Editing a nanobody against a MerR-like DNA binding protein

The target, a MerR-like DNA binding protein from Actinomycetes, had this sequence: MCDRSHMLIGELSRASGVPARLLRYYEEQGLLRPGRDGKGYRTYDPGAVDLVSRIRELLAAGRSTDDIRGLMPCPLDPGRWVSPARRR

The starting nanobody had this sequence: QVQLVESGGGLVQAGGTLKLSCAASGSISSFYRMAWYRQAPGKQRELVASILDDGYKNYADSVKGRFTISKDNAENTLYLRMNSLKPEDTAVYYCKAVRFIGRGDESYWGQGTQVTVSS

This is the structural model for those sequences.
């Protein structure tokens, strides 16, 4: 697996429809966690498109960044959303 | 410190149209989300429509196709155009604006404007 399967912030922005400025805010809020390439640019795996779209929808619906952070199952598993496994 | 003032409410016949405005005392370009909420007597406040910084819009199912949210950054104003109004749309309508502050956010609410739809 030698191919580049990751995106730069501009590619993520185009694929998700979310401006790069807002993607940087998502990172600041702990909702989005990019990697870095050899030149130091932010990199995202393909699952980030779905994650960003989900974050956008939740924010539009009125969930706070704290609420969204609490719904995220793992910061290292972007693009995957599950309800907290809860309950007895 | 930021004030939001709603206007444009009133009494209207079922099937009618109203346009609500929410004027901000400061620049609305700093808010990542603006929204209209409504509260009928005895009910909880509910989201009607929202618009994000990038123009992404969300609507409650009960108003889809009838209501349109928009904003004008130059006028620092949020709008809600309401068509085909029904008696169940009767409520106090509130403007809300939200911005990031470091690692958190800050919300502002207007005082509300009454919308009454008669049959």
């Amino acid at each position: 697996m030698c191919d580049r399967s990751h995106m730069l912030i501009g590619e993520l922005s185009r694929a998700s429809g979310v401006p790069a400025r807002l993607l940087r805010y998502y990172e600041e809020q702990g909702l989005l966690r990019p990697g870095r390439d050899g030149k130091g640019y932010r990199t995202y795996d393909p699952g980030a498109v779905d994650l960003v779209s989900r974050i956008r929808e939740l924010l539009a619906a009125g969930r706070s960044t704290d609420d969204i952070r609490g719904l995220m199952p793992c910061p290292l598993d972007p693009g995957r959303w599950v309800s907290p496994a809860r309950r007895r | 410190q930021v004030q939001l003032v709603e206007s444009g409410g009133g009494l209207v016949q079922a099937g009618g149209t109203l346009k609500l405005s929410c004027a901000a005392s400061g620049s609305i370009s700093s808010f990542y989300r603006m929204a209209w909420y409504r509260q009928a007597p005895g009910k909880q406040r509910e989201l009607v429509a929202s618009i994000l910084d990038d123009g992404y819009k969300n609507y409650a199912d009960s108003v889809k196709g009838r209501f349109t949210i928009s904003k004008d950054n130059a006028e620092n104003t949020l709008y809600l155009r309401m068509n085909s109004l029904k008696p169940e749309d009767t409520a106090v309508y509130y403007c809300k604006a939200v911005r990031f502050i470091g690692r958190g956010d800050e919300s502002y609410w207007g005082q509300g404007t009454q919308v009454t739809v008669s049959s």

The site was mostly helical. The nanobody's CDR1 and CDR2 loops sat against target Arg56, Leu59 and Ala60, with acidic side chains reaching Arg56 and Arg21, while CDR3 lay over target Tyr25, Gln29 and Thr65. Every structure and every change in binding here was computed, not measured. Residues are numbered sequentially along each chain, not by an antibody scheme. Each variant was made from, and compared with, the best design so far, called the template.

The first variant changed phenylalanine 100 to leucine in CDR3, where the ring had packed against target Tyr25, Gln29 and Thr65. It ranked lower than the template and had no reliable pose. The smaller leucine may have been unable to span that surface in this setting.

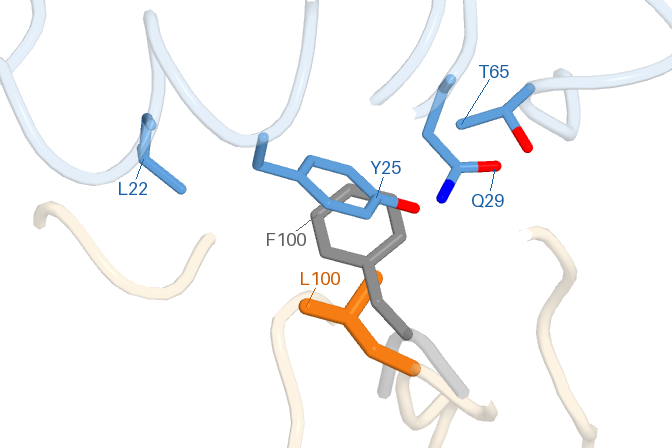
Phenylalanine 100 to leucine near target Leu22, Tyr25, Gln29 and Thr65, with the old side chain gray, the new one orange and target residues blue. In every panel, a dashed line is a polar contact in that particular model; the text goes by what most predictions agree on, which may be fewer bonds.

The next combined serine 50 to aspartate, arginine 103 to serine and aspartate 105 to tyrosine. Ser50 had hydrogen-bonded to the backbone of target Ala60, Arg103 lay near the like-charged target Arg69, and Asp105 grazed target Ser64 and Thr65. The set was expected to hurt, and its placement was uncertain. Any relief of charge repulsion may have been outweighed by disturbing the serine's bond.

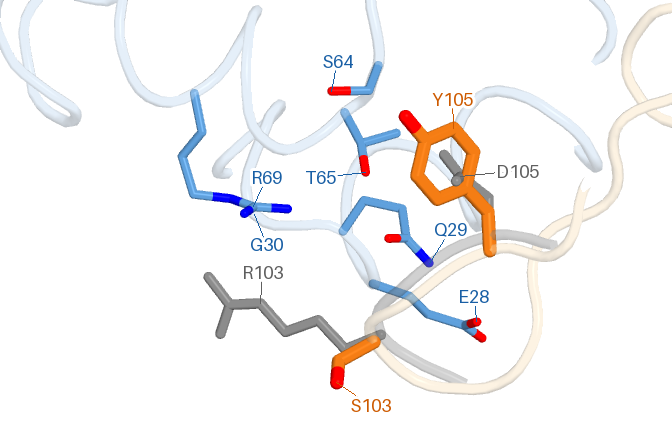
Aspartate 105 to tyrosine and arginine 103 to serine, overlaid on the earlier pose near target Ser64, Thr65 and Arg69.

Phenylalanine 100 to asparagine replaced the ring over target Tyr25, Gln29 and Thr65 with a small amide. This scored below the template, with no dependable binding mode. A polar group was probably a poor substitute for nonpolar packing.

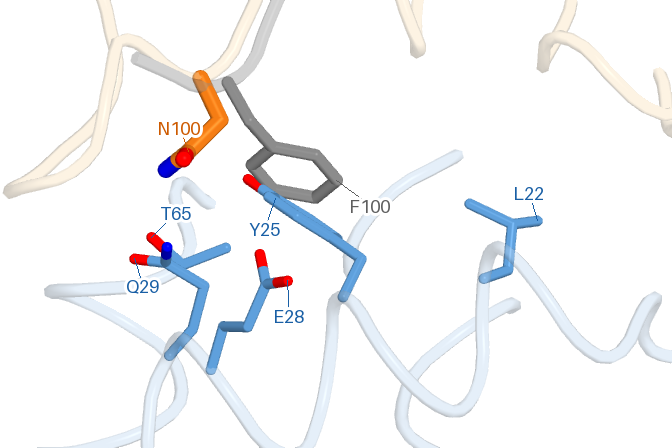
Phenylalanine 100 to asparagine beside target Tyr25, Gln29 and Thr65.

In CDR2, leucine 52 to aspartate was paired with tyrosine 56 to aspartate. Both original residues had rested on target Arg56 and Ala60. The pair ranked worse and could not be placed with confidence. A nearby arginine can make acids look attractive, but its aliphatic stem and the alanine's methyl group likely favored nonpolar cover.

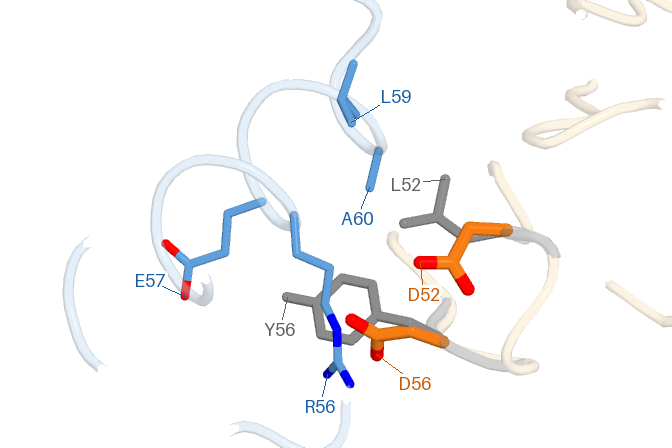
Leucine 52 and tyrosine 56, each to aspartate, overlaid on the earlier pose near target Arg56 and Ala60.

Aspartate 105 to glutamine altered a CDR3 residue that only brushed target Ser64 and Thr65. The variant ranked lower, and its pose was unresolved. Such light contacts did not explain the result.

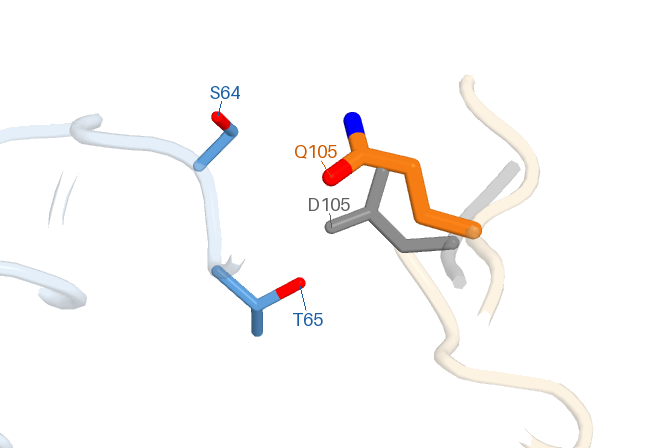
Aspartate 105 to glutamine, overlaid on the earlier pose near target Ser64 and Thr65.

Tyrosine 56 to tryptophan enlarged the ring lying against target Arg56 and Ala60. It was expected to hurt binding, and no convincing pose emerged. The fit may have depended on tyrosine's shape or hydroxyl as well as its aromatic character.

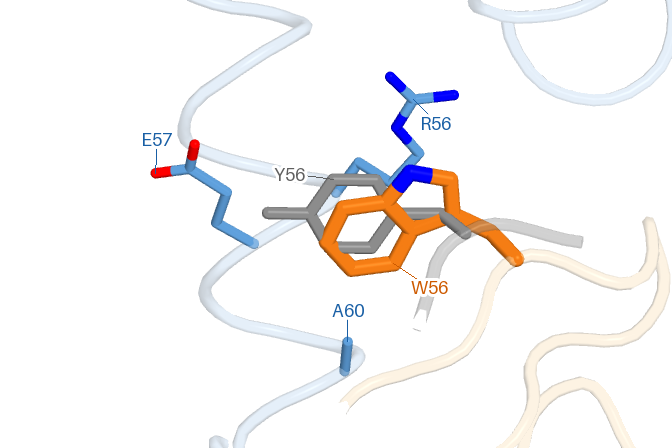
Tyrosine 56 to tryptophan beside target Arg56, Glu57 and Ala60.

Another variant joined leucine 52 to aspartate with tyrosine 56 to phenylalanine, again at the two residues covering target Arg56 and Ala60. It scored below the template and lacked a settled pose. Keeping a ring at 56 was not enough, which cast suspicion on Asp52, although that edit was never tested alone.

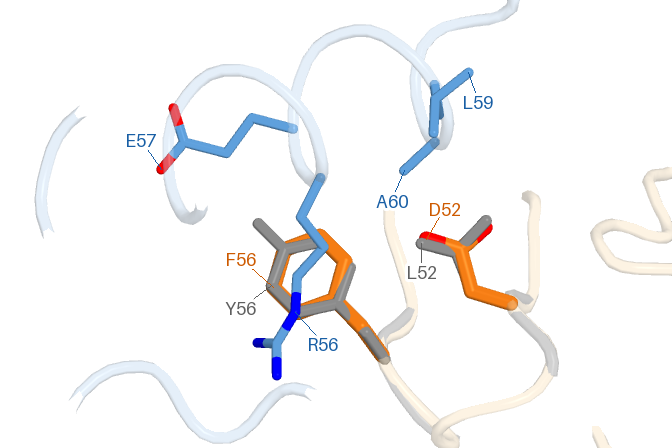
Leucine 52 to aspartate and tyrosine 56 to phenylalanine, overlaid on the earlier pose near target Arg56 and Ala60.

Arginine 33 to aspartate came with glycine 102 to asparagine and aspartate 105 to threonine. Arg33, in CDR1, had hydrogen-bonded to the backbone of target Leu59 and Ala60, Gly102 had bonded through its own backbone to target Gln29, and Asp105 made only glancing contact. The combination ranked worse, with an uncertain pose. Aspartate cannot donate arginine's hydrogen bonds, and replacing glycine can strain a loop, so either might have contributed.

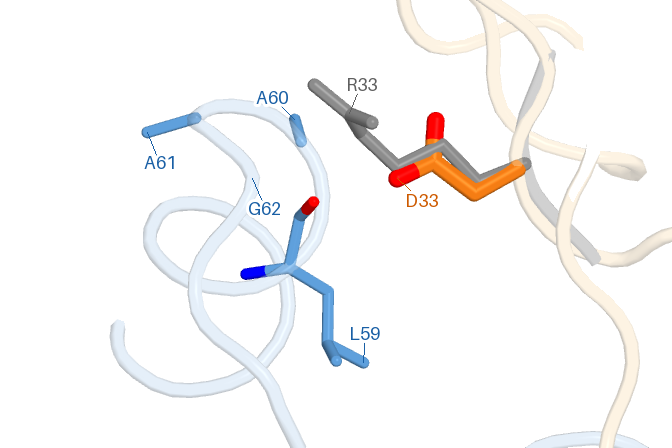
Arginine 33 to aspartate, overlaid on the earlier pose near target Leu59, Ala60, Ala61 and Gly62.

Leucine 52 to proline changed one of the side chains packed on target Arg56 and Ala60. The variant ranked lower and gave no trustworthy complex. Proline reaches less far and restricts the backbone, so it may have both reduced packing and distorted CDR2.

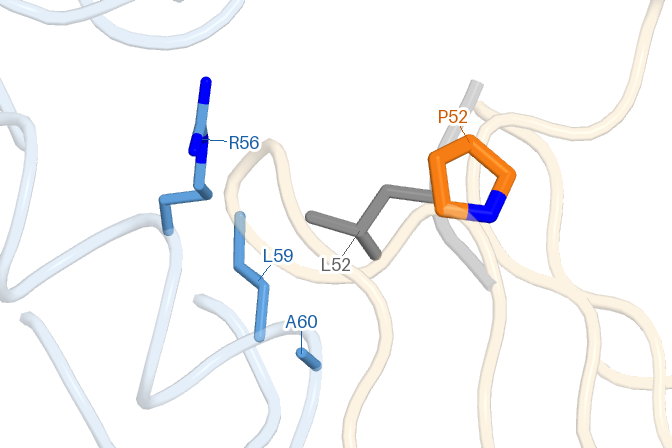
Leucine 52 to proline, overlaid on the earlier pose near target Arg56, Leu59 and Ala60.

Arginine 33 to tyrosine, asparagine 58 to glutamine and aspartate 105 to alanine were then made together. Arg33 had bonded to the target backbone at Leu59 and Ala60, Asn58 had touched target Ala60, and Asp105 skimmed target Ser64 and Thr65. They scored below the template. With no firm pose, the loss could not be traced to any one edit.

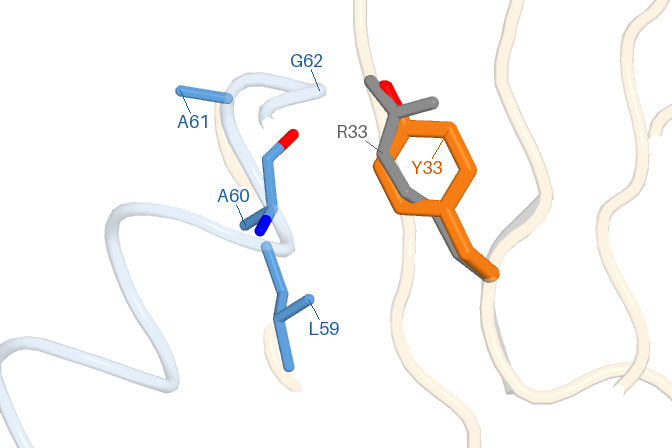
Arginine 33 to tyrosine, overlaid on the earlier pose near target Leu59, Ala60, Ala61 and Gly62.

Asparagine 58 to tyrosine put a ring in CDR2 where a small amide had touched target Ala60. This variant ranked far higher and became the template. Tyr58 packed on both Ala60 and Ala61 of the target. Neighboring alanines offer a low, nonpolar surface, and a broad ring probably covered it much better than the amide had.

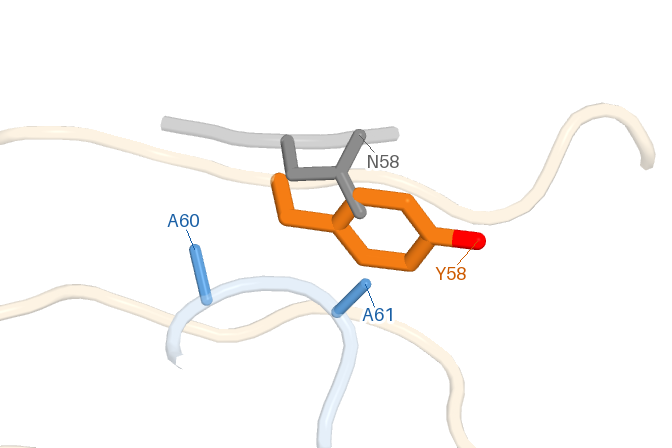
Asparagine 58 to tyrosine beside target Ala60 and Ala61.

On this template, phenylalanine 100 to leucine was combined with isoleucine 101 to leucine. Phe100 had covered target Tyr25, Gln29 and Thr65, while Ile101 had no steady target contact. The variant scored far below the template. Leu100 touched only Tyr25, and Leu101 found no stable partner. Binder Gly102 and Arg103 also lost their contacts with target Gln29, and Arg103 moved away from target Arg69, suggesting that CDR3 had loosened its hold.

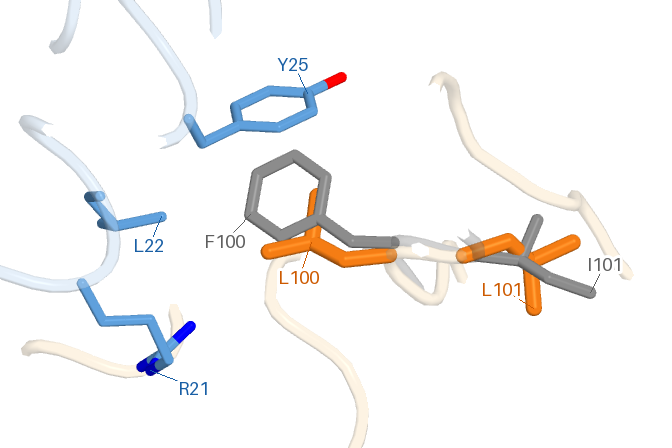
Phenylalanine 100 and isoleucine 101, each to leucine, with the old binder overlaid on the new pose near target Arg21, Leu22 and Tyr25.

Tyrosine 32 to aspartate and arginine 33 to isoleucine, both in CDR1, were next joined with phenylalanine 100 to leucine. Tyr32 had packed on target Leu59, Arg33 had bonded to that residue's backbone, and Phe100 lay on target Tyr25, Gln29 and Thr65. The trio ranked better, and all three edits were carried forward. Asp32 formed a salt bridge with target Arg21, Ile33 packed on Leu59, and Leu100 packed on target Leu22 and Tyr25 while its backbone bonded to Arg21. Binder Asp54 left target Pro19, and binder Arg103 left target Gln29 and Arg69. Since Leu100 had appeared in two lower-ranked variants, its value probably depended on its neighbors, and no single edit could take the credit.

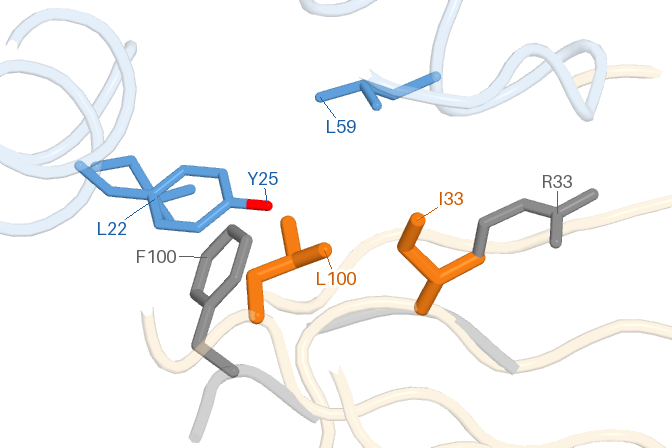
Phenylalanine 100 to leucine and arginine 33 to isoleucine, with the old binder overlaid on the new pose near target Leu22, Tyr25 and Leu59.

Serine 50 to proline, tyrosine 58 to leucine and leucine 100 to valine followed. Ser50 had bonded to the backbone of target Ala60, Tyr58 covered target Ala60 and Ala61, and Leu100 met target Arg21, Leu22 and Tyr25. The set was expected to hurt greatly, and no credible pose remained. Removing a hydroxyl while shrinking two packing residues probably weakened several contacts at once.

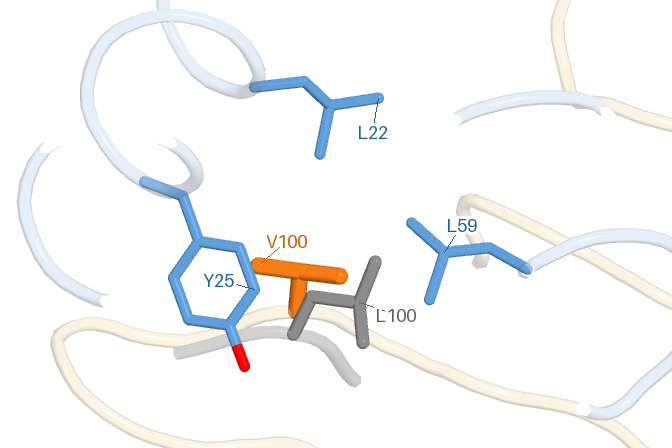
Leucine 100 to valine beside target Leu22, Tyr25 and Leu59.

Leucine 52 to phenylalanine was paired with aspartate 54 to glutamate. Leu52 had packed on target Arg56 and Ala60, and Asp54 had formed a salt bridge with Arg56. The pair scored above the template and replaced it. Phe52 kept both contacts and added target Leu22 and Leu59, while Glu54 kept the bridge and reached target Pro19. Each edit preserved the old chemistry with a larger side chain, which likely filled the site better, though their shares were not separated.

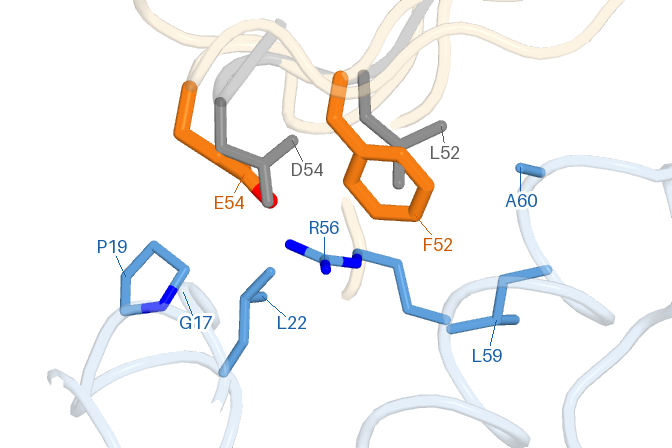
Leucine 52 to phenylalanine and aspartate 54 to glutamate among target Pro19, Leu22, Arg56, Leu59 and Ala60.

Aspartate 32 to tyrosine came with isoleucine 101 to arginine. Asp32 had paired with target Arg21, and Ile101 just grazed target Tyr25. This variant ranked far worse. Tyr32 packed on target Leu22 and Tyr25, Arg101 made no lasting contact, and the backbone of binder Gly104 gained hydrogen bonds to target Tyr25 and Gln29. These additions apparently did not make up for the lost salt bridge, although Arg101 may also have carried a cost.

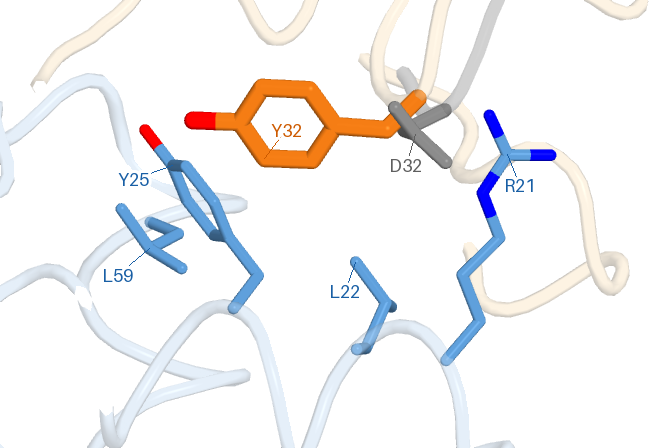
Aspartate 32 to tyrosine near target Arg21, Leu22, Tyr25 and Leu59.

Isoleucine 33 to phenylalanine and leucine 100 to tyrosine introduced two rings. Ile33 had packed on target Leu59, and Leu100 by now touched target Leu22, Tyr25 and Leu59. The variant ranked about level with the template, which was kept. Phe33 shifted to target Ala60, and Tyr100 retained Leu22 and Tyr25 but not Leu59. The extra bulk seemed to rearrange the packing without improving it.

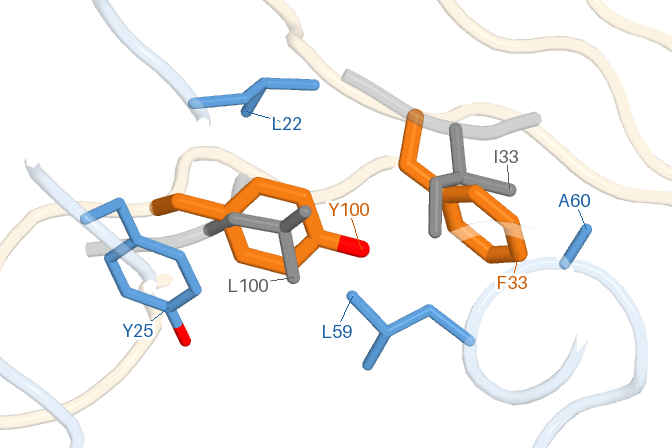
Leucine 100 to tyrosine and isoleucine 33 to phenylalanine near target Leu22, Tyr25, Leu59 and Ala60.

Aspartate 32 to arginine reversed the charge of the residue bridging to target Arg21. It scored far below the template. Arg32 packed against Arg21, bringing two positive charges together, and a new bridge from binder Asp53 to Arg21 did not rescue the variant. This single edit supported the inference that position 32 favored an acid.

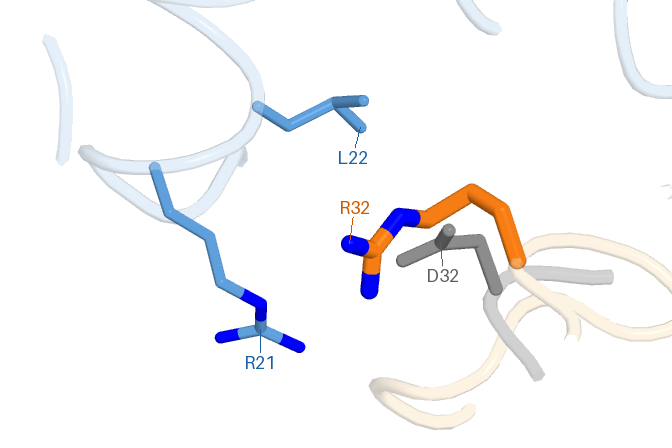
Aspartate 32 to arginine beside target Arg21 and Leu22.

Leucine 100 to tryptophan enlarged the side chain resting on target Leu22, Tyr25 and Leu59. The edit was expected to hurt substantially. Trp100 touched the same three residues, so the contacts alone did not explain the drop, though crowding was one possibility.

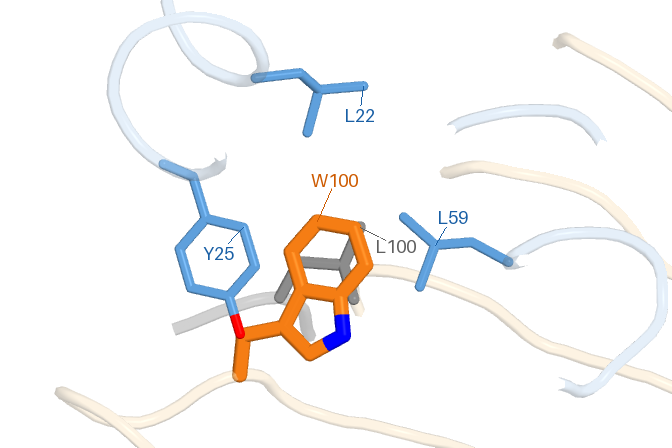
Leucine 100 to tryptophan among target Leu22, Tyr25 and Leu59.

The best design overall was the template carrying Asp32, Ile33, Phe52, Glu54, Tyr58 and Leu100. It ranked far higher than the starting nanobody and had a confidently predicted interface. Its sequence was: QVQLVESGGGLVQAGGTLKLSCAASGSISSFDIMAWYRQAPGKQRELVASIFDEGYKYYADSVKGRFTISKDNAENTLYLRMNSLKPEDTAVYYCKAVRLIGRGDESYWGQGTQVTVSS

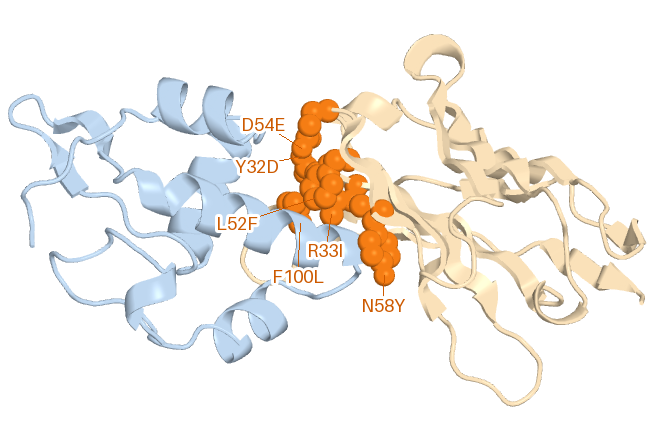
The whole final complex, with the target pale blue, the binder pale orange and side chains that differ from the start shown as orange spheres.

For this target, the predictions favored nonpolar cover flanked by acids. Tyrosine at binder position 58, the only gain traced to one edit, covered target Ala60 and Ala61. Phenylalanine at 52, isoleucine at 33 and leucine at 100 shared the patch formed by target Leu22, Tyr25 and Leu59, while tyrosine at 56 stayed on target Arg56 and Ala60. Aspartate at 32 and glutamate at 54 met target Arg21 and Arg56, respectively. The binder also held target Ala61 through framework Leu47, and made hydrogen bonds from Ser50 to the Ala60 backbone, Gly102 to Gln29 and Asp105 to Tyr25.

The predictions disfavored a positive charge at binder position 32, proline at 52, asparagine at 100 and tryptophan at 56 or 100. Variants with an acid at 52, or without Ser50 or Asp105, also ranked lower, though most carried several edits. Side chains fared best when they matched the surface in both chemistry and size, and at position 100 the favored choice appeared to depend on the residues around it.